# Fitting a helical minibinder to a thiamine-binding protein domain

The site on this target, a thiamine-binding protein domain-containing protein from Bacillota, poses a problem of mixed chemistry. A helix, the neighboring strands and a loop present aliphatic and aromatic side chains among carboxylates and exposed backbone. A binder has to cover the greasy surface without leaving the polar groups stranded.

Target sequence: MANAVMAIQVLPEADSTKELLRLVDVAIAEIDAAGMSYEVGAFETTIEGDLDNLMKLLHRIQISVTDSGAPRISNYIKLSYAPAEHILTTDEKLAKYREVNNKNSHQIK

Starting binder, 66 residues: SQMALHQLGFGTAFLKFLVNKGDNSPRAKKAYRALKRIIEEAKAQGVDPEAIQAGEDAVRAFEASQ

Predicted complex (target, then binder):
């Protein structure tokens, strides 16, 4: 269950457009391989997951991109963190659903 | 601008990545539409023509995969 959201713009330093594209490919591969839900927007990539896994992914991106040849990498990051909430059992979810009209199911037709 | 170049680079690389995986999901269609818009904005901002061409090539590769 996700307890954090990271929005990231990965900005490798590169000497040419071709090199920039190659370095960005490295970052994309890391984001996809991490297995967390992500969305690529026009300005930033938003990744939802556990905070520890997001920090591991962020670290891997820095290392993999610079190991691939970027002499420097900058990032713009927005991070939201809500400490892990209790993972409800099925019975607990059903009780809460009856009281609150669970948002996840109220649109089912 | 440099930010516009990075947007174009990332969008280009992502659509190419999806095409290479054979991804035909709604995510791939969304990435395709987004990249077309990003290319037009990049042209308006005078982004490096090589980057523009790479984006246009990725768009064509997606269209050919349909």
């Amino acid at each position: 269950m996700a307890n954090a959201v990271m929005a990231i713009q990965v900005l490798p330093e590169a000497d040419s457009t071709k090199e920039l594209l190659r370095l960005v490919d490295v970052a994309i591969a890391e984001i996809d391989a991490a297995g967390m839900s992500y969305e690529v927007g026009a300005f930033e990539t938003t990744i939802e997951g556990d905070l520890d896994n997001l920090m591991k992914l962020l670290h891997r991106i820095q290392i993999s991109v610079t190991d691939s040849g970027a002499p420097r990498i900058s990032n713009y990051i927005k991070l939201s963190y809500a400490p892990a909430e209790h993972i409800l059992t099925t019975d607990e979810k059903l009780a809460k659903y009856r009281e609150v009209n669970n948002k996840n199911s109220h649109q089912i037709k | 601008s440099q930010m516009a170049l990075h947007q174009l680079g990332f969008g280009t690389a992502f659509l190419k990545f999806l095409v290479n995986k054979g991804d035909n999901s709604p995510r791939a269609k969304k990435a395709y539409r987004a990249l077309k818009r990003i290319i037009e904005e990049a042209k308006a901002q005078g982004v490096d023509p090589e980057a523009i061409q790479a984006g246009e090539d990725a768009v064509r590769a997606f269209e050919a995969s349909q």

The structures and the effects on binding all come from computation, so they are plausible estimates rather than measurements.

At the start, the binder's first helix lies along target L20, L21, V24 and I28 and reaches across to target V40 and F43. Its second helix meets target Y38 and E39, and the beginning of its third covers target T17. Each design is made from the best one so far, the incumbent.

## F10L/F17A

On the binder's first helix, F10 rests against target V24, I28 and V40, and F17 against target I28 and D32. Per the model, F10L/F17A probably impairs recognition severely, and the start remains the incumbent.

L10 keeps only target V24, and A17 makes no lasting contact. Lost hydrophobic coverage is the likely cost, despite new contacts at the target loop, but the two replacements cannot be judged separately.

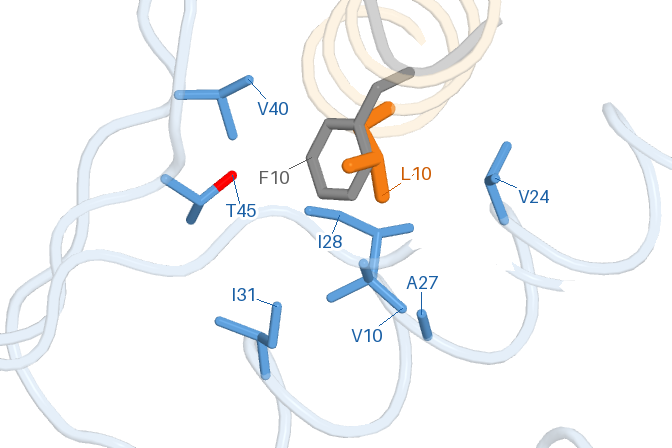
Binder F10L, with the old side chain gray, the new one orange, and target residues including V24, I28 and V40 blue. Each close-up shows one of several predicted models, with close polar atoms joined by dashes; the text goes by what most predictions agree on, which may be fewer bonds.

## A51R

Binder A51, on the third helix, sits against target T17. When you put arginine here, predicted affinity falls sharply.

R51 hydrogen-bonds to T17, but binder D48 loses its own bond to that threonine, and binder L5 leaves target L20. The long, charged side chain seems to unsettle a corner that accommodates alanine.

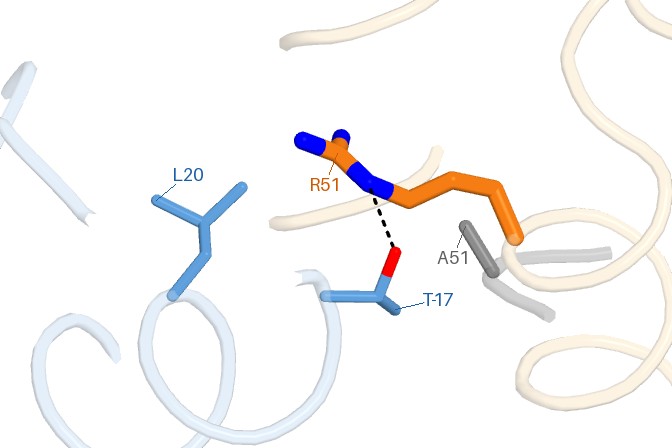
Binder A51R beside target T17 and L20.

## F14Y

Binder F14, on the first helix, lies among target I28, Y38 and V40. Modeling suggests that with F14Y the binder retains its affinity, and the incumbent stays.

Tyrosine touches the same residues, so the ring presumably does the work while the hydroxyl is simply tolerated.

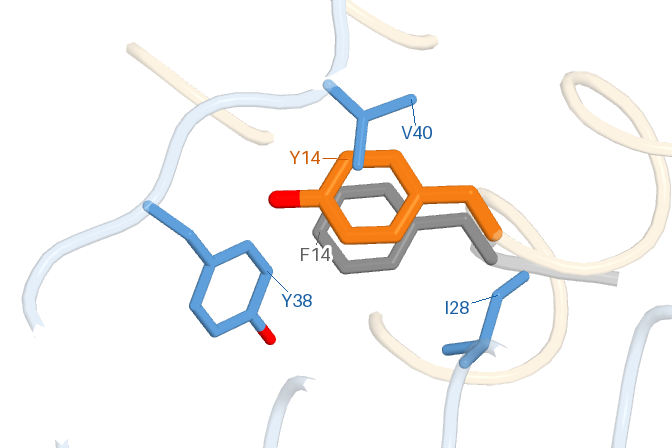
Binder F14Y among target I28, Y38 and V40.

## G9A

Binder G9, within the first helix, only grazes target L21 and V24. Relative to the incumbent, G9A greatly strengthens the predicted association, and it is carried forward.

The new methyl group meets target L20. It probably fills a small hydrophobic gap, and alanine also favors a helix much more than glycine does. Both effects may contribute.

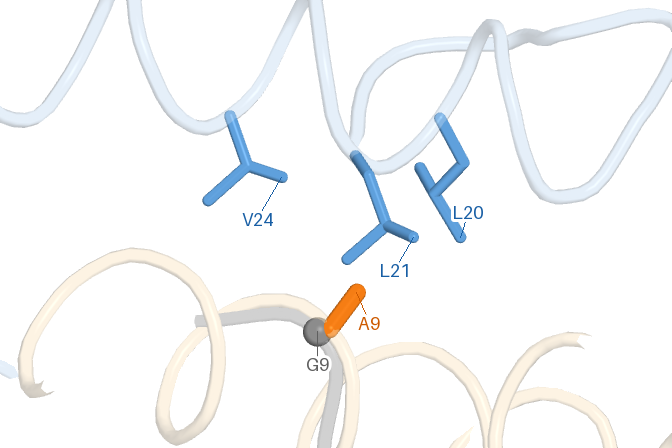
Binder G9A facing target L20, L21 and V24.

## M3D

Near the binder's N-terminus, M3 now just brushes target Q9 and Y76. If M3D goes ahead, the incumbent is expected to be matched as a binder, so methionine stays.

D3 finds no steady partner. There is apparently little to lose at this peripheral position.

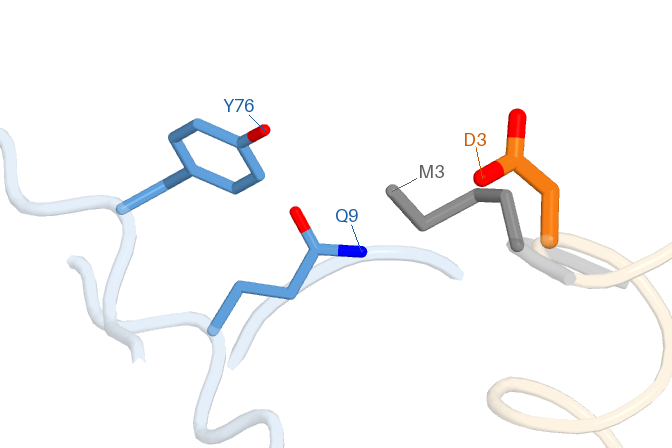
Binder M3D near target Q9 and Y76.

## H6V

Binder H6, on the first helix, touches target L11 and L20 and hydrogen-bonds to the backbone of target P12. For the H6V variant, computed affinity falls relative to the incumbent.

Valine keeps L11 but loses L20 and the hydrogen bond. A short, branched side chain probably cannot span this space as a ring does, and it is less comfortable in a helix.

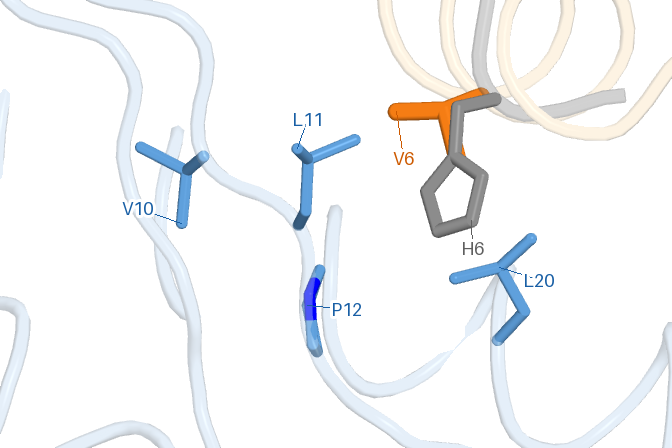
Binder H6V with target V10, L11, P12 and L20.

## F14H

The phenyl ring of binder F14 bridges target I28, Y38 and V40. Per the model, F14H probably impairs recognition.

Histidine reaches only V40, and binder T12 also parts from target L21. Since tyrosine is tolerated, the likely trouble is that imidazole is too small and polar for this patch.

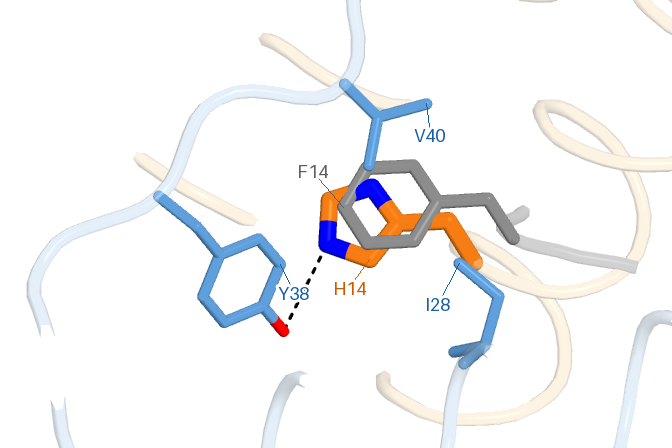
Binder F14H against target I28, Y38 and V40.

## F17L

Farther along the first helix, binder F17 contacts target I28 and D32. When you put leucine here, predicted affinity rises, and G9A/F17L becomes the incumbent.

Leucine keeps both partners while the neighbors adjust. Binder A9 moves from target L20 to V24, binder A13 gains target I28 as binder F14 gives it up, and binder T12 leaves target L21. Leucine may let the helix seat better, though the contacts alone do not explain the gain.

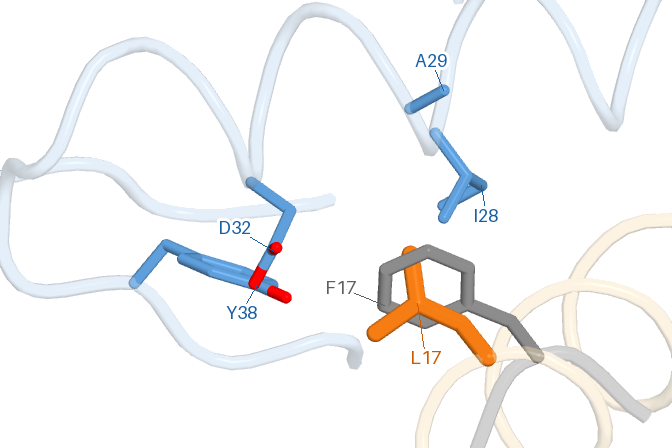
Binder F17L with target I28, A29, D32 and Y38.

## A13N

Binder A13, midway along the first helix, sits close against target V24, D25 and I28. Modeling suggests that with A13N the binder loses affinity.

Asparagine hydrogen-bonds to the backbone of target L21 and still touches D25, but gives up V24 and I28. Binder K16 also loses its salt bridge to target D25, and binder R27 its bond to the backbone of target Y38. The new hydrogen bond probably cannot repay this disruption.

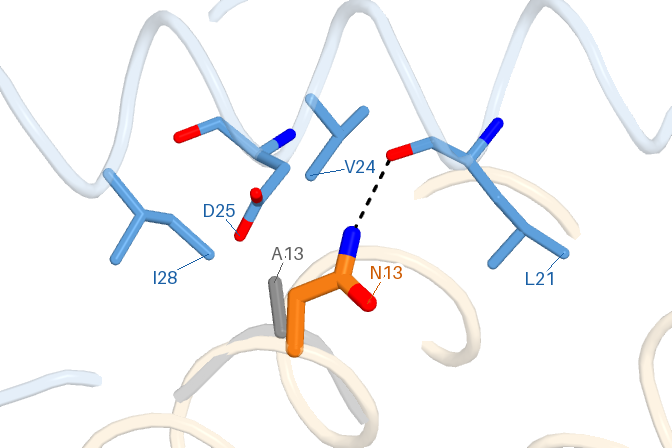
Binder A13N facing target L21, V24, D25 and I28.

## K16F/R27W

Binder K16, on the first helix, pairs with target D25, while binder R27, on the second, bonds to the backbone of target Y38. Relative to the incumbent, K16F/R27W greatly weakens the modeled association.

Neither aromatic side chain settles on the target. Polar links are given up with nothing in return, which probably explains the loss, although each replacement's share is unknown.

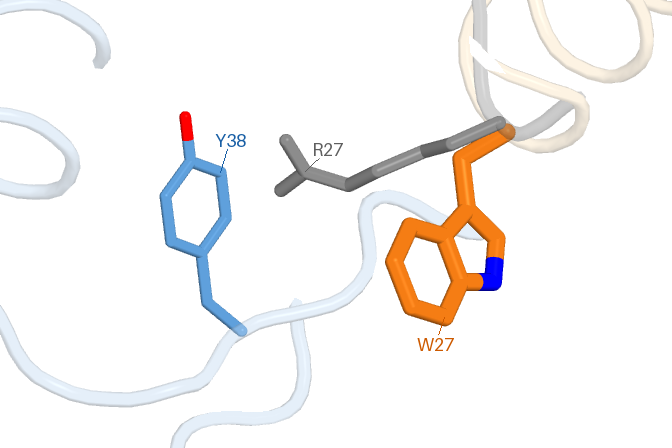
Binder R27W beside target Y38.

## E50I

Binder E50, on the third helix, lies against target T17 and K18. If E50I goes ahead, the new design is predicted to bind about as well as the incumbent, which is kept.

Isoleucine holds T17 and lets go of K18, suggesting that neither the lysine contact nor the negative charge matters much.

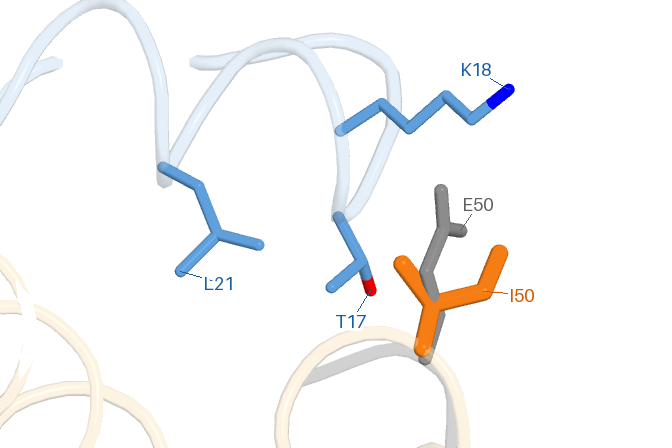
Binder E50I near target T17, K18 and L21.

## A9F/F14L

In the incumbent, binder A9 touches target V24, and binder F14 touches target Y38 and V40. For the A9F/F14L variant, predicted affinity falls.

F9 spreads over target T17, L20, L21 and V24, while L14 keeps only Y38. Binder H6 shifts from target L11 toward F43, E44 and T45, and binder L5 and Q7 lose target L20 and F43, respectively. Bulk at position 9 may displace the helix, leucine may underfill position 14, or both.

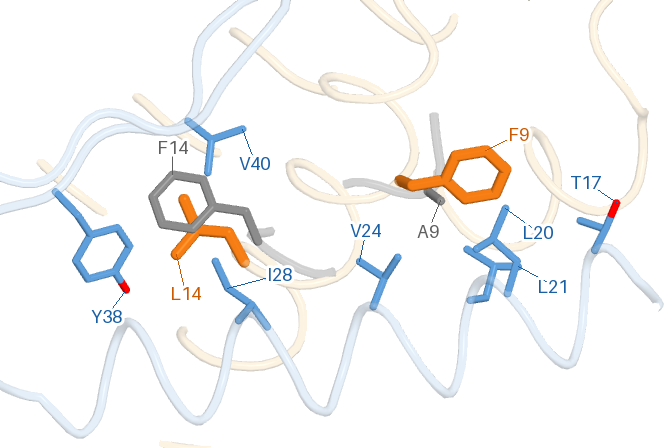
Binder A9F/F14L with target residues including L20, V24, Y38 and V40.

## F10S/A13F

Binder F10 contacts target V10, V24 and I28, and binder A13 contacts target V24, D25 and I28. Per the model, F10S/A13F probably damages recognition badly.

Serine only skims the hydrophobic surface. F13 reaches target D25, I28 and A29, but binder K16 loses its salt bridge and binder L17 loses target I28. The pair plausibly opens a hole in one place and crowds another, though neither effect is isolated.

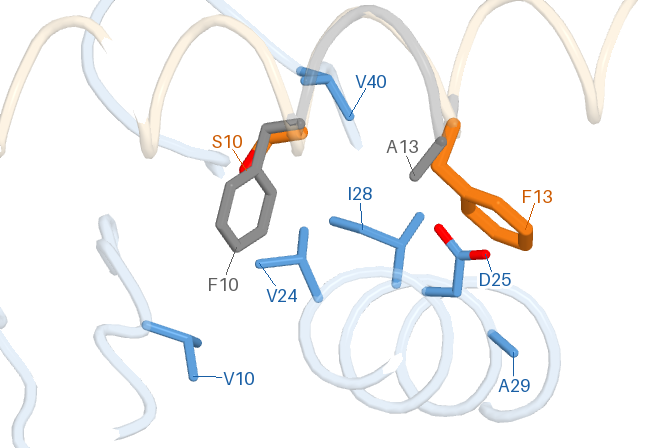
Binder F10S/A13F with target residues including V24, D25, I28 and A29.

## M3E/H6Y

Binder M3 now leans on target F43, and binder H6 on target L11 and L20. When you put M3E/H6Y into the binder, computed affinity holds, and the incumbent is unchanged.

E3 scarcely reaches F43, while Y6 keeps both leucines and hydrogen-bonds to the backbone of target P12. This fits a tolerant position 3 and a preference for a ring at position 6.

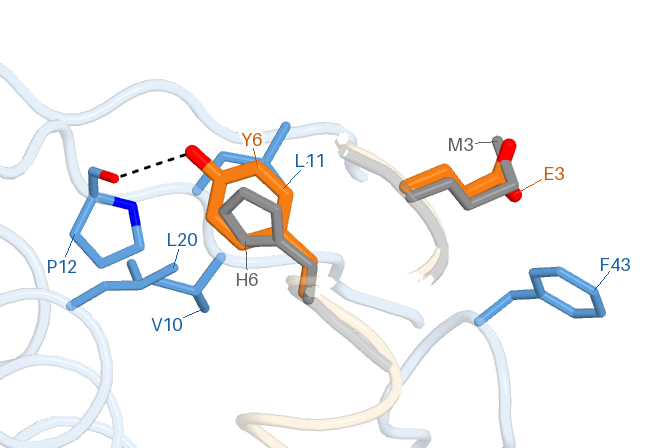
Binder M3E/H6Y with target V10, L11, P12, L20 and F43.

## A51L

Binder A51 makes only glancing contact with target T17 and L21 in the incumbent. Modeling suggests that with A51L the binder loses affinity.

Leucine engages both residues, and the first helix gains contacts too, but binder E50 comes away from target T17 and K18. As with arginine, the larger side chain seems to make room at its neighbors' expense.

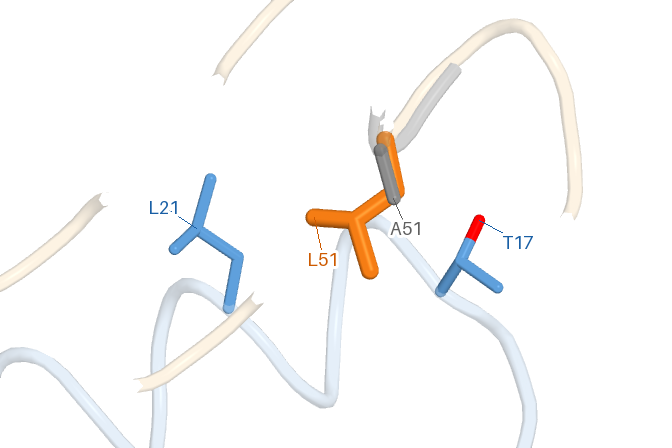
Binder A51L beside target T17 and L21.

## F10L/G11H

Binder F10 sits against target V10, V24 and I28, while its helix neighbor G11 has no stable partner. Relative to the incumbent, F10L/G11H strengthens the predicted association, and both replacements are carried forward.

L10 now faces target V40, F43 and E44. H11 touches V40 and hydrogen-bonds to the backbone of target G41 and A42, and binder F14 regains target I28. A better grip on the loop is the likely benefit. The credit belongs to the pair, especially as F10L also appears in the much poorer F10L/F17A design.

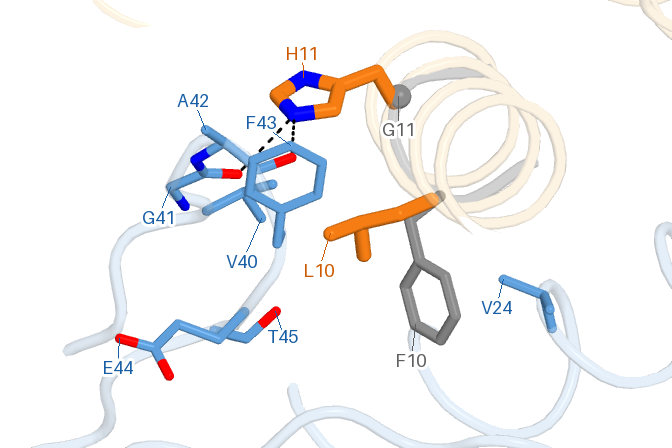
Binder F10L/G11H with target V24 and the stretch from V40 to T45.

## E50V

Binder E50 still rests against target T17 and K18. If E50V goes ahead, the incumbent is expected to be equaled, so glutamate remains.

Valine keeps both contacts. Like isoleucine, it suggests that charge is dispensable here and that extra hydrophobicity buys nothing.

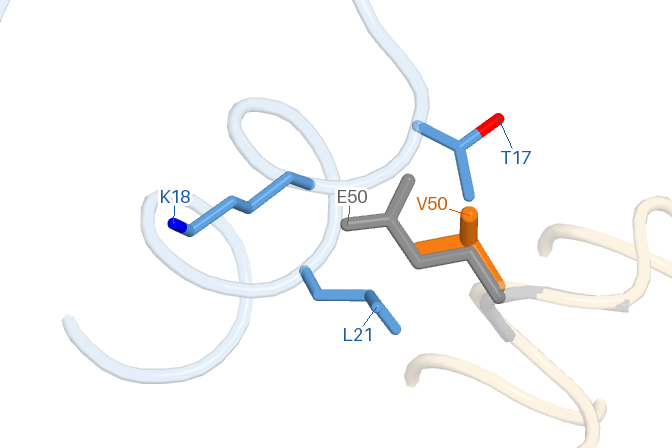
Binder E50V near target T17, K18 and L21.

## What the target asks of a binder

The best design overall is G9A/F10L/G11H/F17L. It is predicted to bind far better than the start, with a confidently modeled interface.

Final sequence: SQMALHQLALHTAFLKLLVNKGDNSPRAKKAYRALKRIIEEAKAQGVDPEAIQAGEDAVRAFEASQ

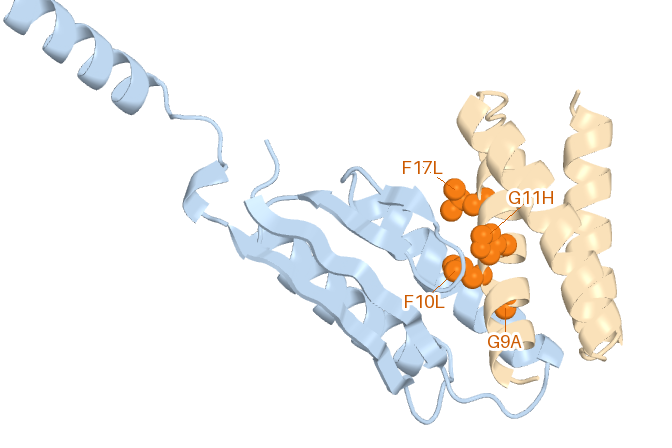
The final complex, with the target pale blue, the binder pale orange and the G9A/F10L/G11H/F17L side chains as orange spheres.

The predictions favor an interface carried by the binder's first helix. Alanine suits positions 9 and 13, where it runs close to the target helix. Position 6 takes histidine or tyrosine against target L11 and L20, position 14 takes phenylalanine or tyrosine against target Y38 and V40, and position 17 prefers leucine over target I28. Binder L10 and H11 together engage the target loop, alongside the bond from binder Q7 to the backbone of target A42.

Around this core, the favored design keeps binder K16, K21 and K30 paired with target D25, D32 and E39, respectively, and binder R27 and D48 bonded to target Y38 and T17. Of these, only K16 and R27 are tested, and only together. Binder positions 3 and 50 tolerate the replacements tried.

The predictions argue against enlarging binder A51 or A13, and against valine at 6, glycine at 9 or histidine at 14. They also disfavor the pairs that strip hydrophobic coverage from the core, shift bulk onto its small positions, or trade polar links for aromatics. New contacts appear to pay only when the rest of the interface can stay well seated.